The target is an RNA-binding S4 domain-containing protein, or possibly one domain of it: MPHREHDAPTQARVDSWTWSVRLFKTRSAAAEACRGGHVRVNGATAKPAQPVRPGDEVRIRVGGTERIVIVERIVTKRVGAPIAAQCLIDRSPPPPPKELLAAMPRRDRGSGRPTKRERRETDRLLGRRDS

The starting binder is a helical minibinder of 86 residues: HEEEERIRLKIAYIFHQLRNLLRDYKEDGVLSPSAEKFLYFYLRELRKIERKNKGSKAVLAEARRVAREMRRELRRFMRRRRRQQQ

Predicted starting complex, target first:
């Protein structure tokens, strides 16, 4: 009965899978992104242990850019780039236009929170019309 | 016409990102500090497009329409946020 069970893995933790297919450089980065609310599975914010299965949509938003992938195959170890590409279908939106990319906040190295000034400006832009 | 196409791409990208940020907020009830920073950035870029008068009349009208819709939705979001704090 136990023999080569080549389709045994049917799901994996989202932090493990996204690391395995090279969407994150490290597993801890994947877990931290999940805890920070930057990873969604089928539209809902995913905890690091959230299972993913073939057909699930995984959406990652880090640094104001977005990756959207459909899980095609479950792997549980980090794989090389050619194999990683076979494990997903990339539905990500196009990259930002060059002018916009050059102007984007690029200081998101884990401390990219808005300043007090930026928060006041955001509030002003949104609905505090009366100066 | 090449300038117009670039402006259209920029508008489409900004609109997509703003709608996703709003959707995430509606789902979670909170916006991360990083997401707030990008919200401000995208709103400012949209305002720049509205003020410039370099695109065609159709492109500028599209930018204005997108900006009005986004401000309306964000205003509703800010009203809800204030009520939750009270």
């Amino acid at each position: 009965m136990p023999h080569r069970e080549h389709d045994a893995p049917t799901q994996a933790r989202v932090d493990s899978w996204t690391w395995s297919v090279r969407l994150f450089k490290t597993r801890s980065a994947a877990a931290e992104a999940c805890r920070g609310g930057h990873v969604r599975v089928n539209g809902a914010t995913a905890k690091p242990a959230q299972p993913v299965r073939p057909g699930d949509e995984v959406r990652i938003r880090v640094g104001g850019t977005e990756r959207i992938v459909i899980v095609e195959r479950i792997v549980t170890k980090r794989v090389g780039a050619p194999i990683a590409a076979q494990c997903l279908i990339d539905r990500s939106p196009p990259p930002p236009p060059k002018e916009l990319l050059a102007a984007m906040p690029r200081r998101d190295r884990g401390s990219g929170r808005p300043t007090k000034r930026e928060r006041r400006e955001t509030d002003r832009l949104l609905g505090r019309r009366d100066s | 016409h090449e300038e117009e196409e670039r402006i259209r791409l920029k508008i489409a990208y900004i609109f997509h990102q703003l709608r996703n940020l709003l959707r995430d907020y509606k789902e979670d009830g909170v916006l991360s500090p990083s997401a707030e920073k990008f919200l401000y950035f995208y709103l400012r870029e949209l305002r720049k497009i509205e003020r410039k008068n370099k695109g065609s009349k159709a492109v500028l009208a599209e930018a204005r329409r997108v900006a009005r819709e986004m401000r309306r939705e964000l205003r509703r979001f800010m009203r809800r946020r204030r009520r939750q704090q009270q």

The site spans several kinds of surface. The target's strands present Arg40, Arg59, Arg61 and Glu66, next to a turn at Gly63 and Gly64. A proline-rich stretch from Pro93 to Pro97 leads into nonpolar Leu100, Ala103, Met104 and Pro105, and a later helix offers Leu125 and Leu126. The binder meets these mainly with its first two helices. All structures and binding outcomes here are computational predictions, not experimental observations.

## Step 1: positions 10, 38 and 71

Consider lysine 10 to tryptophan, phenylalanine 38 to asparagine and arginine 71 to tyrosine, which together are predicted to worsen binding. No reliable complex emerges, so only the old contacts offer clues. The binder's Phe38 covers the target's Gly63, Gly64, Met104 and Pro105, a surface that small, polar asparagine may fill poorly, though the other changes could contribute.

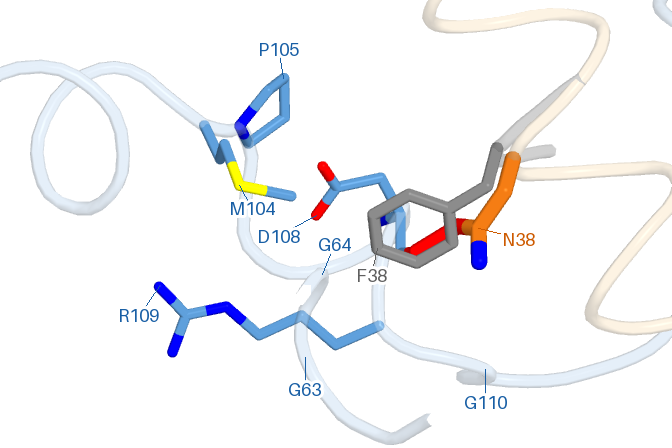
Phenylalanine 38 to asparagine near target Gly63, Gly64, Met104 and Pro105, with the old side chain gray, the new one orange and target residues blue. Throughout, dashed lines are the polar contacts of just the one model drawn; the text counts only contacts that most of the models share.

## Step 2: positions 13, 45 and 71

Swapped into the current lead, tyrosine 13 to isoleucine, glutamate 45 to alanine and arginine 71 to tyrosine impair predicted binding. The binder's Tyr13 lies against the target's Pro96, Pro97, Leu100 and Met104, and its Glu45 also touches that leucine. Shorter side chains may leave this patch uncovered, but there is no dependable pose to check.

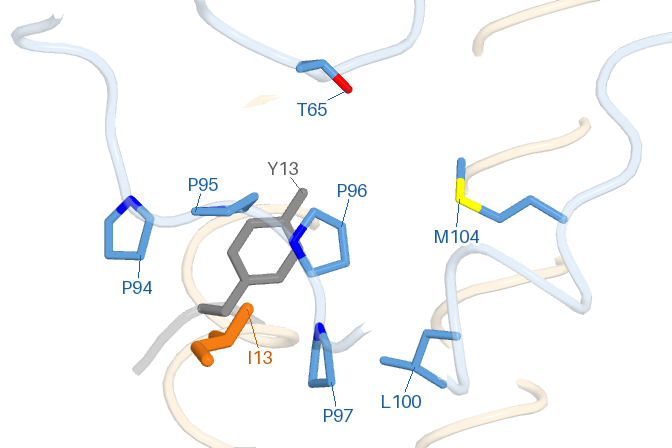
Tyrosine 13 to isoleucine beside target Pro96, Pro97, Leu100 and Met104.

## Step 3: positions 10, 24 and 40

Lysine 10 to tyrosine, aspartate 24 to asparagine and tyrosine 40 to phenylalanine, when placed in the current lead, shift predicted binding unfavorably and leave the pose uncertain. Asparagine lacks the charge with which the binder's Asp24 pairs with the target's Arg40 and Arg61. The binder also gives up a hydroxyl near the target's Glu121, Thr122 and Leu125. These effects cannot be separated.

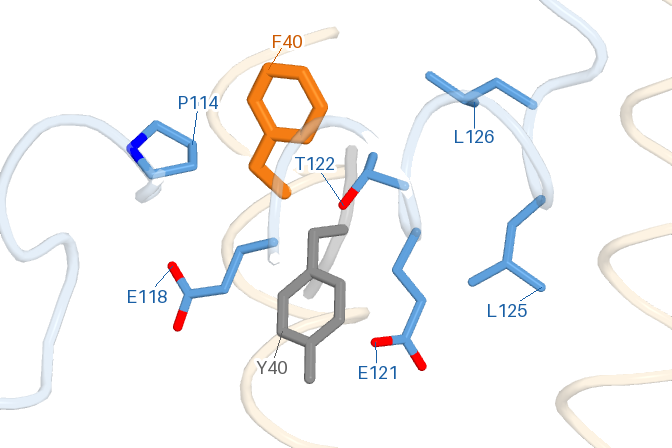
Tyrosine 40 to phenylalanine beside target Glu121, Thr122 and Leu125.

## Step 4: position 38

Introducing phenylalanine 38 to glutamate is expected to lower binding, and the binder no longer docks convincingly. This change stands alone, so the loss belongs to this position. It probably reflects the cost of replacing a flat, nonpolar ring with a charge against the target's glycine turn, Met104 and Pro105.

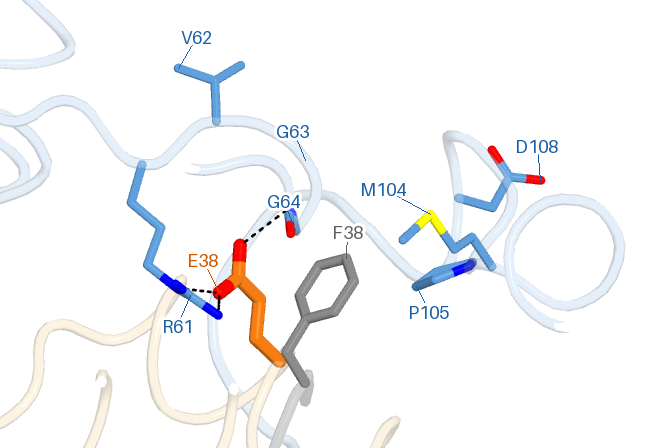
Phenylalanine 38 to glutamate near target Gly63, Gly64, Met104 and Pro105.

## Step 5: positions 10, 24 and 32

With lysine 10 to alanine, aspartate 24 to asparagine and serine 32 to glycine, the modelled binder holds the target less firmly and has no well-defined placement. Its Lys10 had rested on the target's Leu100, while its Ser32 only grazed the target's His38. Neutralizing binder Asp24 is shared with step 3, which casts suspicion on the lost salt bridges without proving the case.

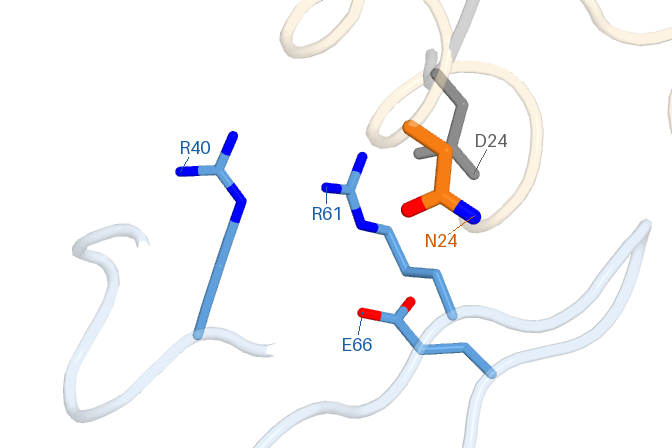
Aspartate 24 to asparagine facing target Arg40 and Arg61.

## Step 6: positions 28, 33 and 78

Consider aspartate 28 to glutamate, proline 33 to aspartate and methionine 78 to arginine, which jointly worsen predicted binding. The original residues engage the target at Arg40 and Thr45, at Arg113, and at Leu126, respectively. A longer acid might disturb the first pairing, and arginine puts charge beside a leucine, but without a trustworthy pose both explanations are guesses.

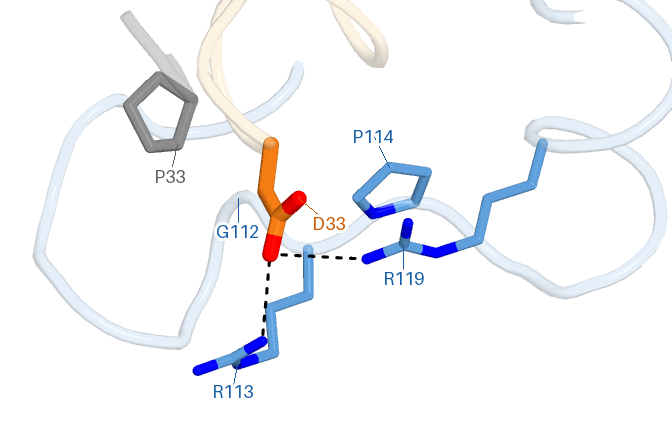
Proline 33 to aspartate near target Arg113 and Pro114.

## Step 7: position 41

Swapped into the current lead, phenylalanine 41 to tryptophan impairs predicted binding, and no credible pose remains. The binder's Phe41 nestles among the target's Leu100, Ala103, Met104 and Pro105. Tryptophan is also aromatic, so the likely problem is fitting its larger ring system into that space.

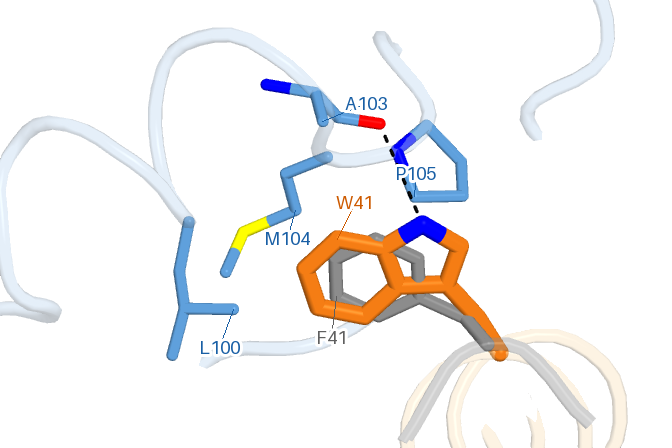
Phenylalanine 41 to tryptophan among target Leu100, Ala103, Met104 and Pro105.

## Step 8: position 84

Glutamine 84 to arginine, when placed in the current lead, leaves predicted binding about where it was. Neither side chain makes lasting contact with the target from this end of the binder's third helix. The change is not kept.

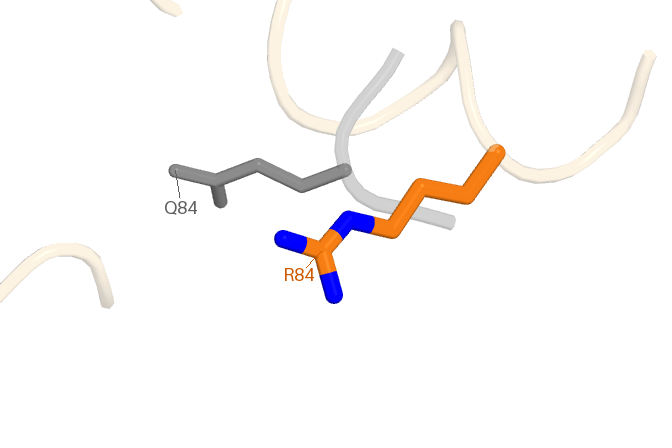
Glutamine 84 to arginine, with the old binder overlaid on the new pose and no target residue near enough to draw.

## Step 9: positions 10, 13 and 39

Introducing lysine 10 to glutamate, tyrosine 13 to phenylalanine and leucine 39 to lysine is expected to lower binding. The first reverses a charge beside the target's Leu100, the second removes a hydroxyl near its prolines, and the third adds charge near its Thr122. The resulting pose is too uncertain to show which matters.

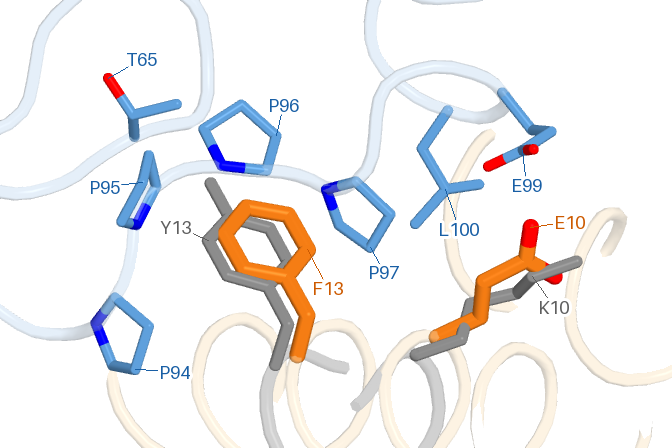
Tyrosine 13 to phenylalanine and lysine 10 to glutamate near target Pro96, Pro97, Glu99 and Leu100.

## Step 10: position 10

With lysine 10 to arginine, the modelled binder holds the target about as firmly as before. Arginine keeps the contact with the target's Leu100 and also reaches its Pro97. One long, positive side chain seems to serve much like the other, and the starting design remains the current lead.

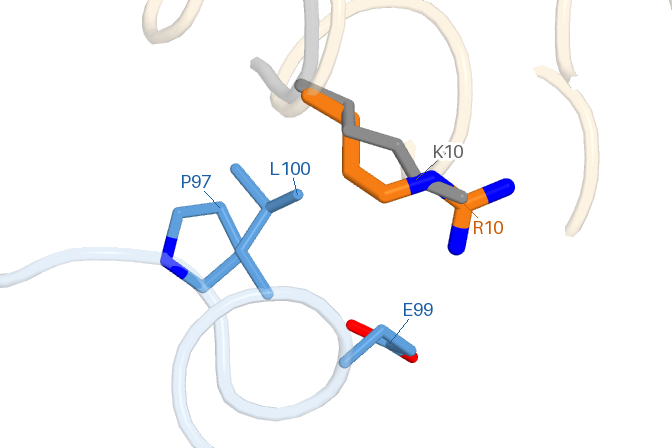
Lysine 10 to arginine beside target Pro97, Glu99 and Leu100.

## Step 11: positions 20, 33 and 34

Consider asparagine 20 to serine, proline 33 to glutamine and serine 34 to glutamate, which together improve predicted binding and are all carried forward. Where the binder's Asn20 hydrogen-bonded to the target's Glu66, serine bonds to Arg59 and Arg61 as well. A small hydroxyl, able to donate and accept, plausibly suits this cluster of mixed charges.

The binder's Gln33 extends its contact from the target's Arg113 to Pro114, while its Glu34 only brushes the target. Binder Asp24 also gains a salt bridge to target Arg59. The credit belongs to the three changes as a set.

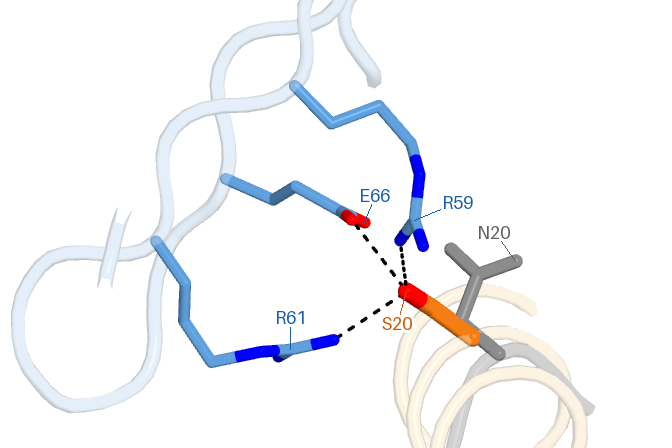
Asparagine 20 to serine among target Arg59, Arg61 and Glu66.

## Step 12: positions 10, 17 and 60

Swapped into the current lead, lysine 10 to serine, glutamine 17 to methionine and leucine 60 to alanine greatly boost predicted binding, and all are kept. The binder's Met17 trades a hydrogen bond to the target's Arg61 for packing against Arg61 and Glu66. Charged side chains have nonpolar stems, and flexible methionine may fit well along them.

Binder Ser10 touches target Pro97 in place of Leu100, and binder position 60 stays out of the interface. The binder's Tyr13 now meets the target's Thr65 and moves its backbone hydrogen bond from Gly64 to Glu66. This resettling may be part of the gain, but no change is isolated.

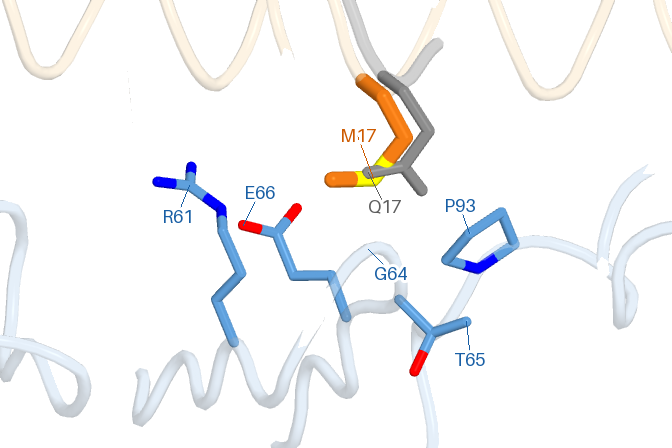
Glutamine 17 to methionine beside target Arg61, Thr65 and Glu66.

## Step 13: positions 14, 39 and 42

Isoleucine 14 to valine, leucine 39 to alanine and tyrosine 42 to methionine, when placed in the current lead, shift predicted binding sharply for the worse. Valine scarcely reaches the target's Leu100, alanine loses its Leu126, and methionine cannot replace the tyrosine's hydrogen bond to its Gly64 backbone. The binder's Tyr13 also loses its bond to target Glu66, suggesting that the loosening spreads across the interface.

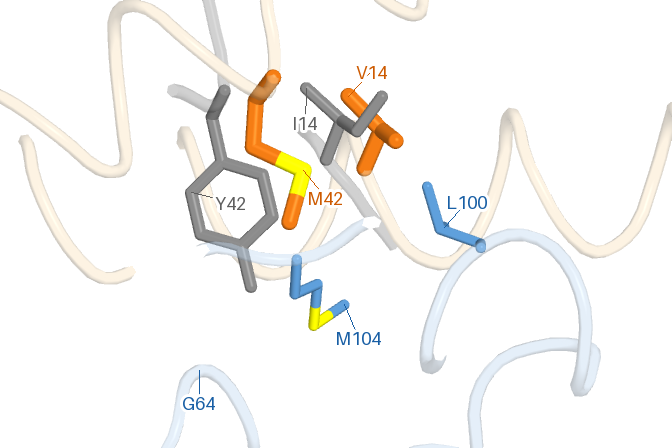
Tyrosine 42 to methionine and isoleucine 14 to valine near target Gly64, Leu100 and Met104.

## Step 14: position 45

Introducing glutamate 45 to tyrosine is expected to raise binding, and this design becomes the current lead. Glutamate touched the target's Leu100, whereas tyrosine covers both Leu100 and Ala103. An aromatic ring probably suits this nonpolar face better than an acid does. The benefit comes despite the binder's Tyr42 losing its contact with target Met104.

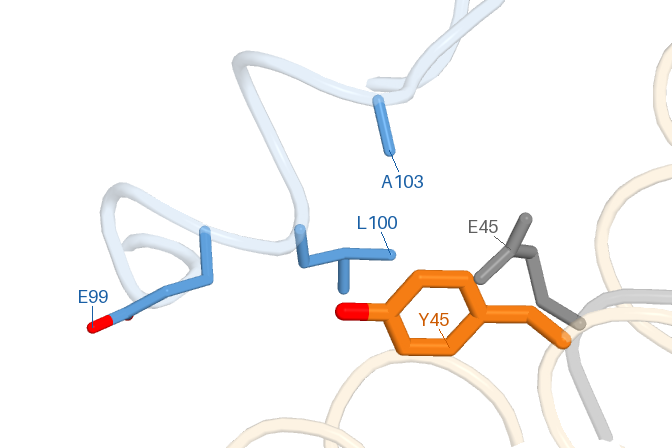
Glutamate 45 to tyrosine against target Leu100 and Ala103.

## Step 15: positions 25, 36 and 42

With tyrosine 25 to leucine, glutamate 36 to leucine and tyrosine 42 to glutamine, the modelled binder holds the target far less firmly. Its Leu36 picks up the target's Pro114, and its position 25 remains out of contact. Binder Gln42, however, loses the hydrogen bond to target Gly64. As in step 13, replacing this tyrosine accompanies a large drop, perhaps because shorter side chains cannot reach the turn.

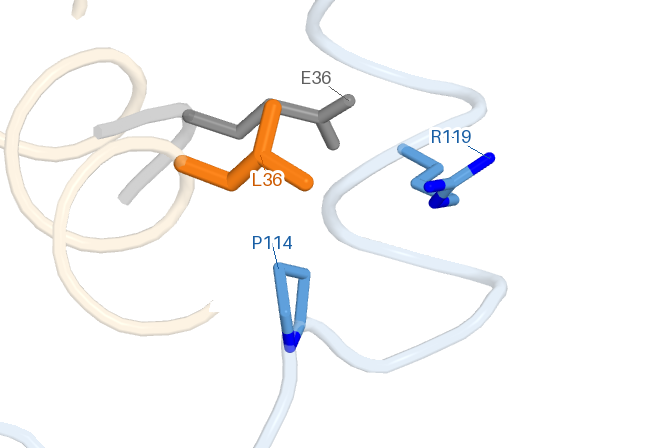
Glutamate 36 to leucine near target Pro114 and Arg119.

## Step 16: positions 20, 33 and 78

Consider serine 20 to leucine, glutamine 33 to lysine and methionine 78 to leucine, which together markedly worsen predicted binding. The binder's Leu20 lies against the target's Arg59, Glu66 and Ile68 but cannot make serine's hydrogen bonds. Binder Lys33 loses contact with target Arg113, possibly through charge repulsion, and binder His16 loses its bond to target Glu66. A new contact between binder Leu78 and target Leu126 apparently cannot compensate.

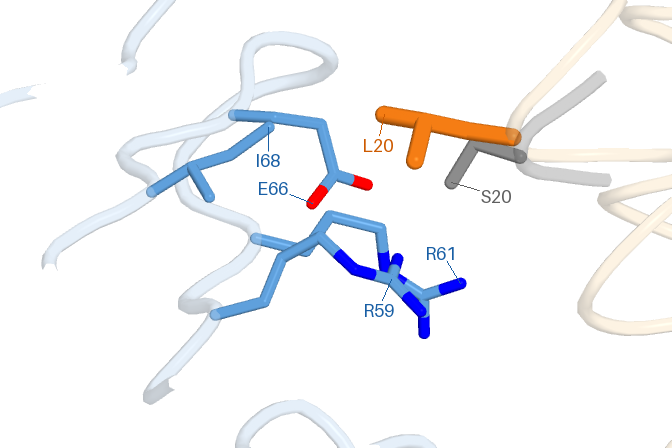
Serine 20 to leucine among target Arg59, Arg61, Glu66 and Ile68.

## Step 17: position 27

Swapped into the current lead, glutamate 27 to alanine hardly alters predicted binding and is not kept. The glutamate only skims the target's Arg40, Gly43 and Ala44, and alanine makes no lasting contact. An acid that is merely near an arginine appears to contribute little.

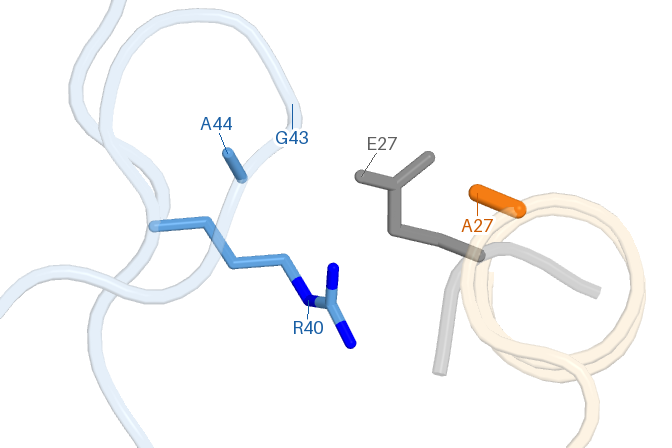
Glutamate 27 to alanine near target Arg40, Gly43 and Ala44.

## Step 18: positions 42, 78 and 82

Tyrosine 42 to glutamine, methionine 78 to histidine and arginine 82 to glutamate, when placed in the current lead, shift predicted binding steeply downward. The binder's His78 and Glu82 gain a hydrogen bond and a salt bridge, respectively, to the target's Arg128. Yet binder position 42 again loses target Gly64, and binder Tyr13 slips from target Thr65, Glu66 and Pro93. New bonds at the edge seem a poor trade for these central contacts.

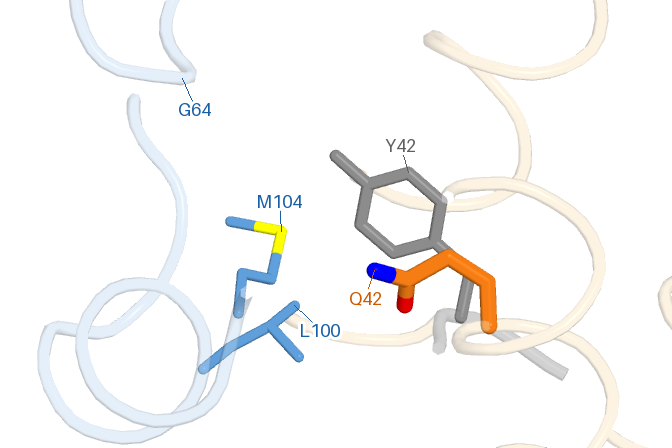
Tyrosine 42 to glutamine near target Gly64, Leu100 and Met104.

## Step 19: position 37

Introducing lysine 37 to arginine is expected to leave binding essentially intact. Arginine keeps the contact with the target's Pro105 and adds one with its Gly112, to no clear benefit. The lysine stays.

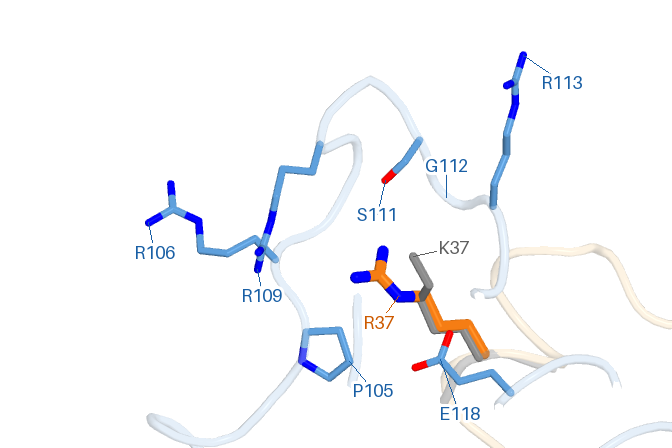
Lysine 37 to arginine beside target Pro105 and Gly112.

## The resulting design

The best design is the one from step 14, which also carries the changes from steps 11 and 12. It is predicted to bind far better than the start, with a confidently modelled interface.

Its sequence is: HEEEERIRLSIAYIFHMLRSLLRDYKEDGVLSQEAEKFLYFYLRYLRKIERKNKGSKAVAAEARRVAREMRRELRRFMRRRRRQQQ

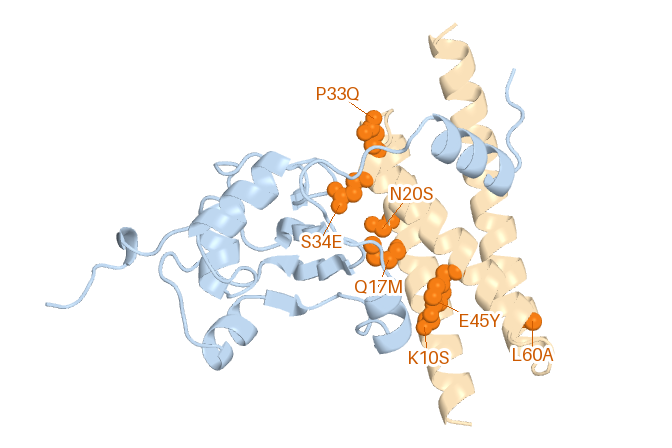
The whole final complex, with the target pale blue, the binder pale orange and side chains that differ from the start as orange spheres.

## What this target wants

The predictions favor aromatic binder residues over the target's nonpolar stretch from Leu100 to Pro105: phenylalanine at 38 and 41, and tyrosine at 45. The evidence is most direct here, since each position is tested alone. Avoid glutamate at 38 and the bulk of tryptophan at 41.

They also favor keeping the binder's Tyr13 and Tyr42, which hydrogen-bond to the target's backbone at Glu66 and Gly64. Every replacement of either accompanies weaker predicted binding, though always alongside other changes. The same caution applies to binder Ile14 and Leu39, which add nonpolar contact with target Leu100 and Leu126.

Facing the target's Arg40, Arg59, Arg61 and Glu66, the favored binder has methionine at 17, a small hydrogen-bonding serine at 20 and aspartates at 24 and 28. Serine at 10 and glutamine at 33 belong to favorable combinations too. Leucine at 20, asparagine at 24 and lysine at 33 appear only in unfavorable ones and are best avoided. Single changes at binder positions 27, 37 and 84 make little predicted difference, and added contacts from the third helix do not rescue designs that disturb the central interface.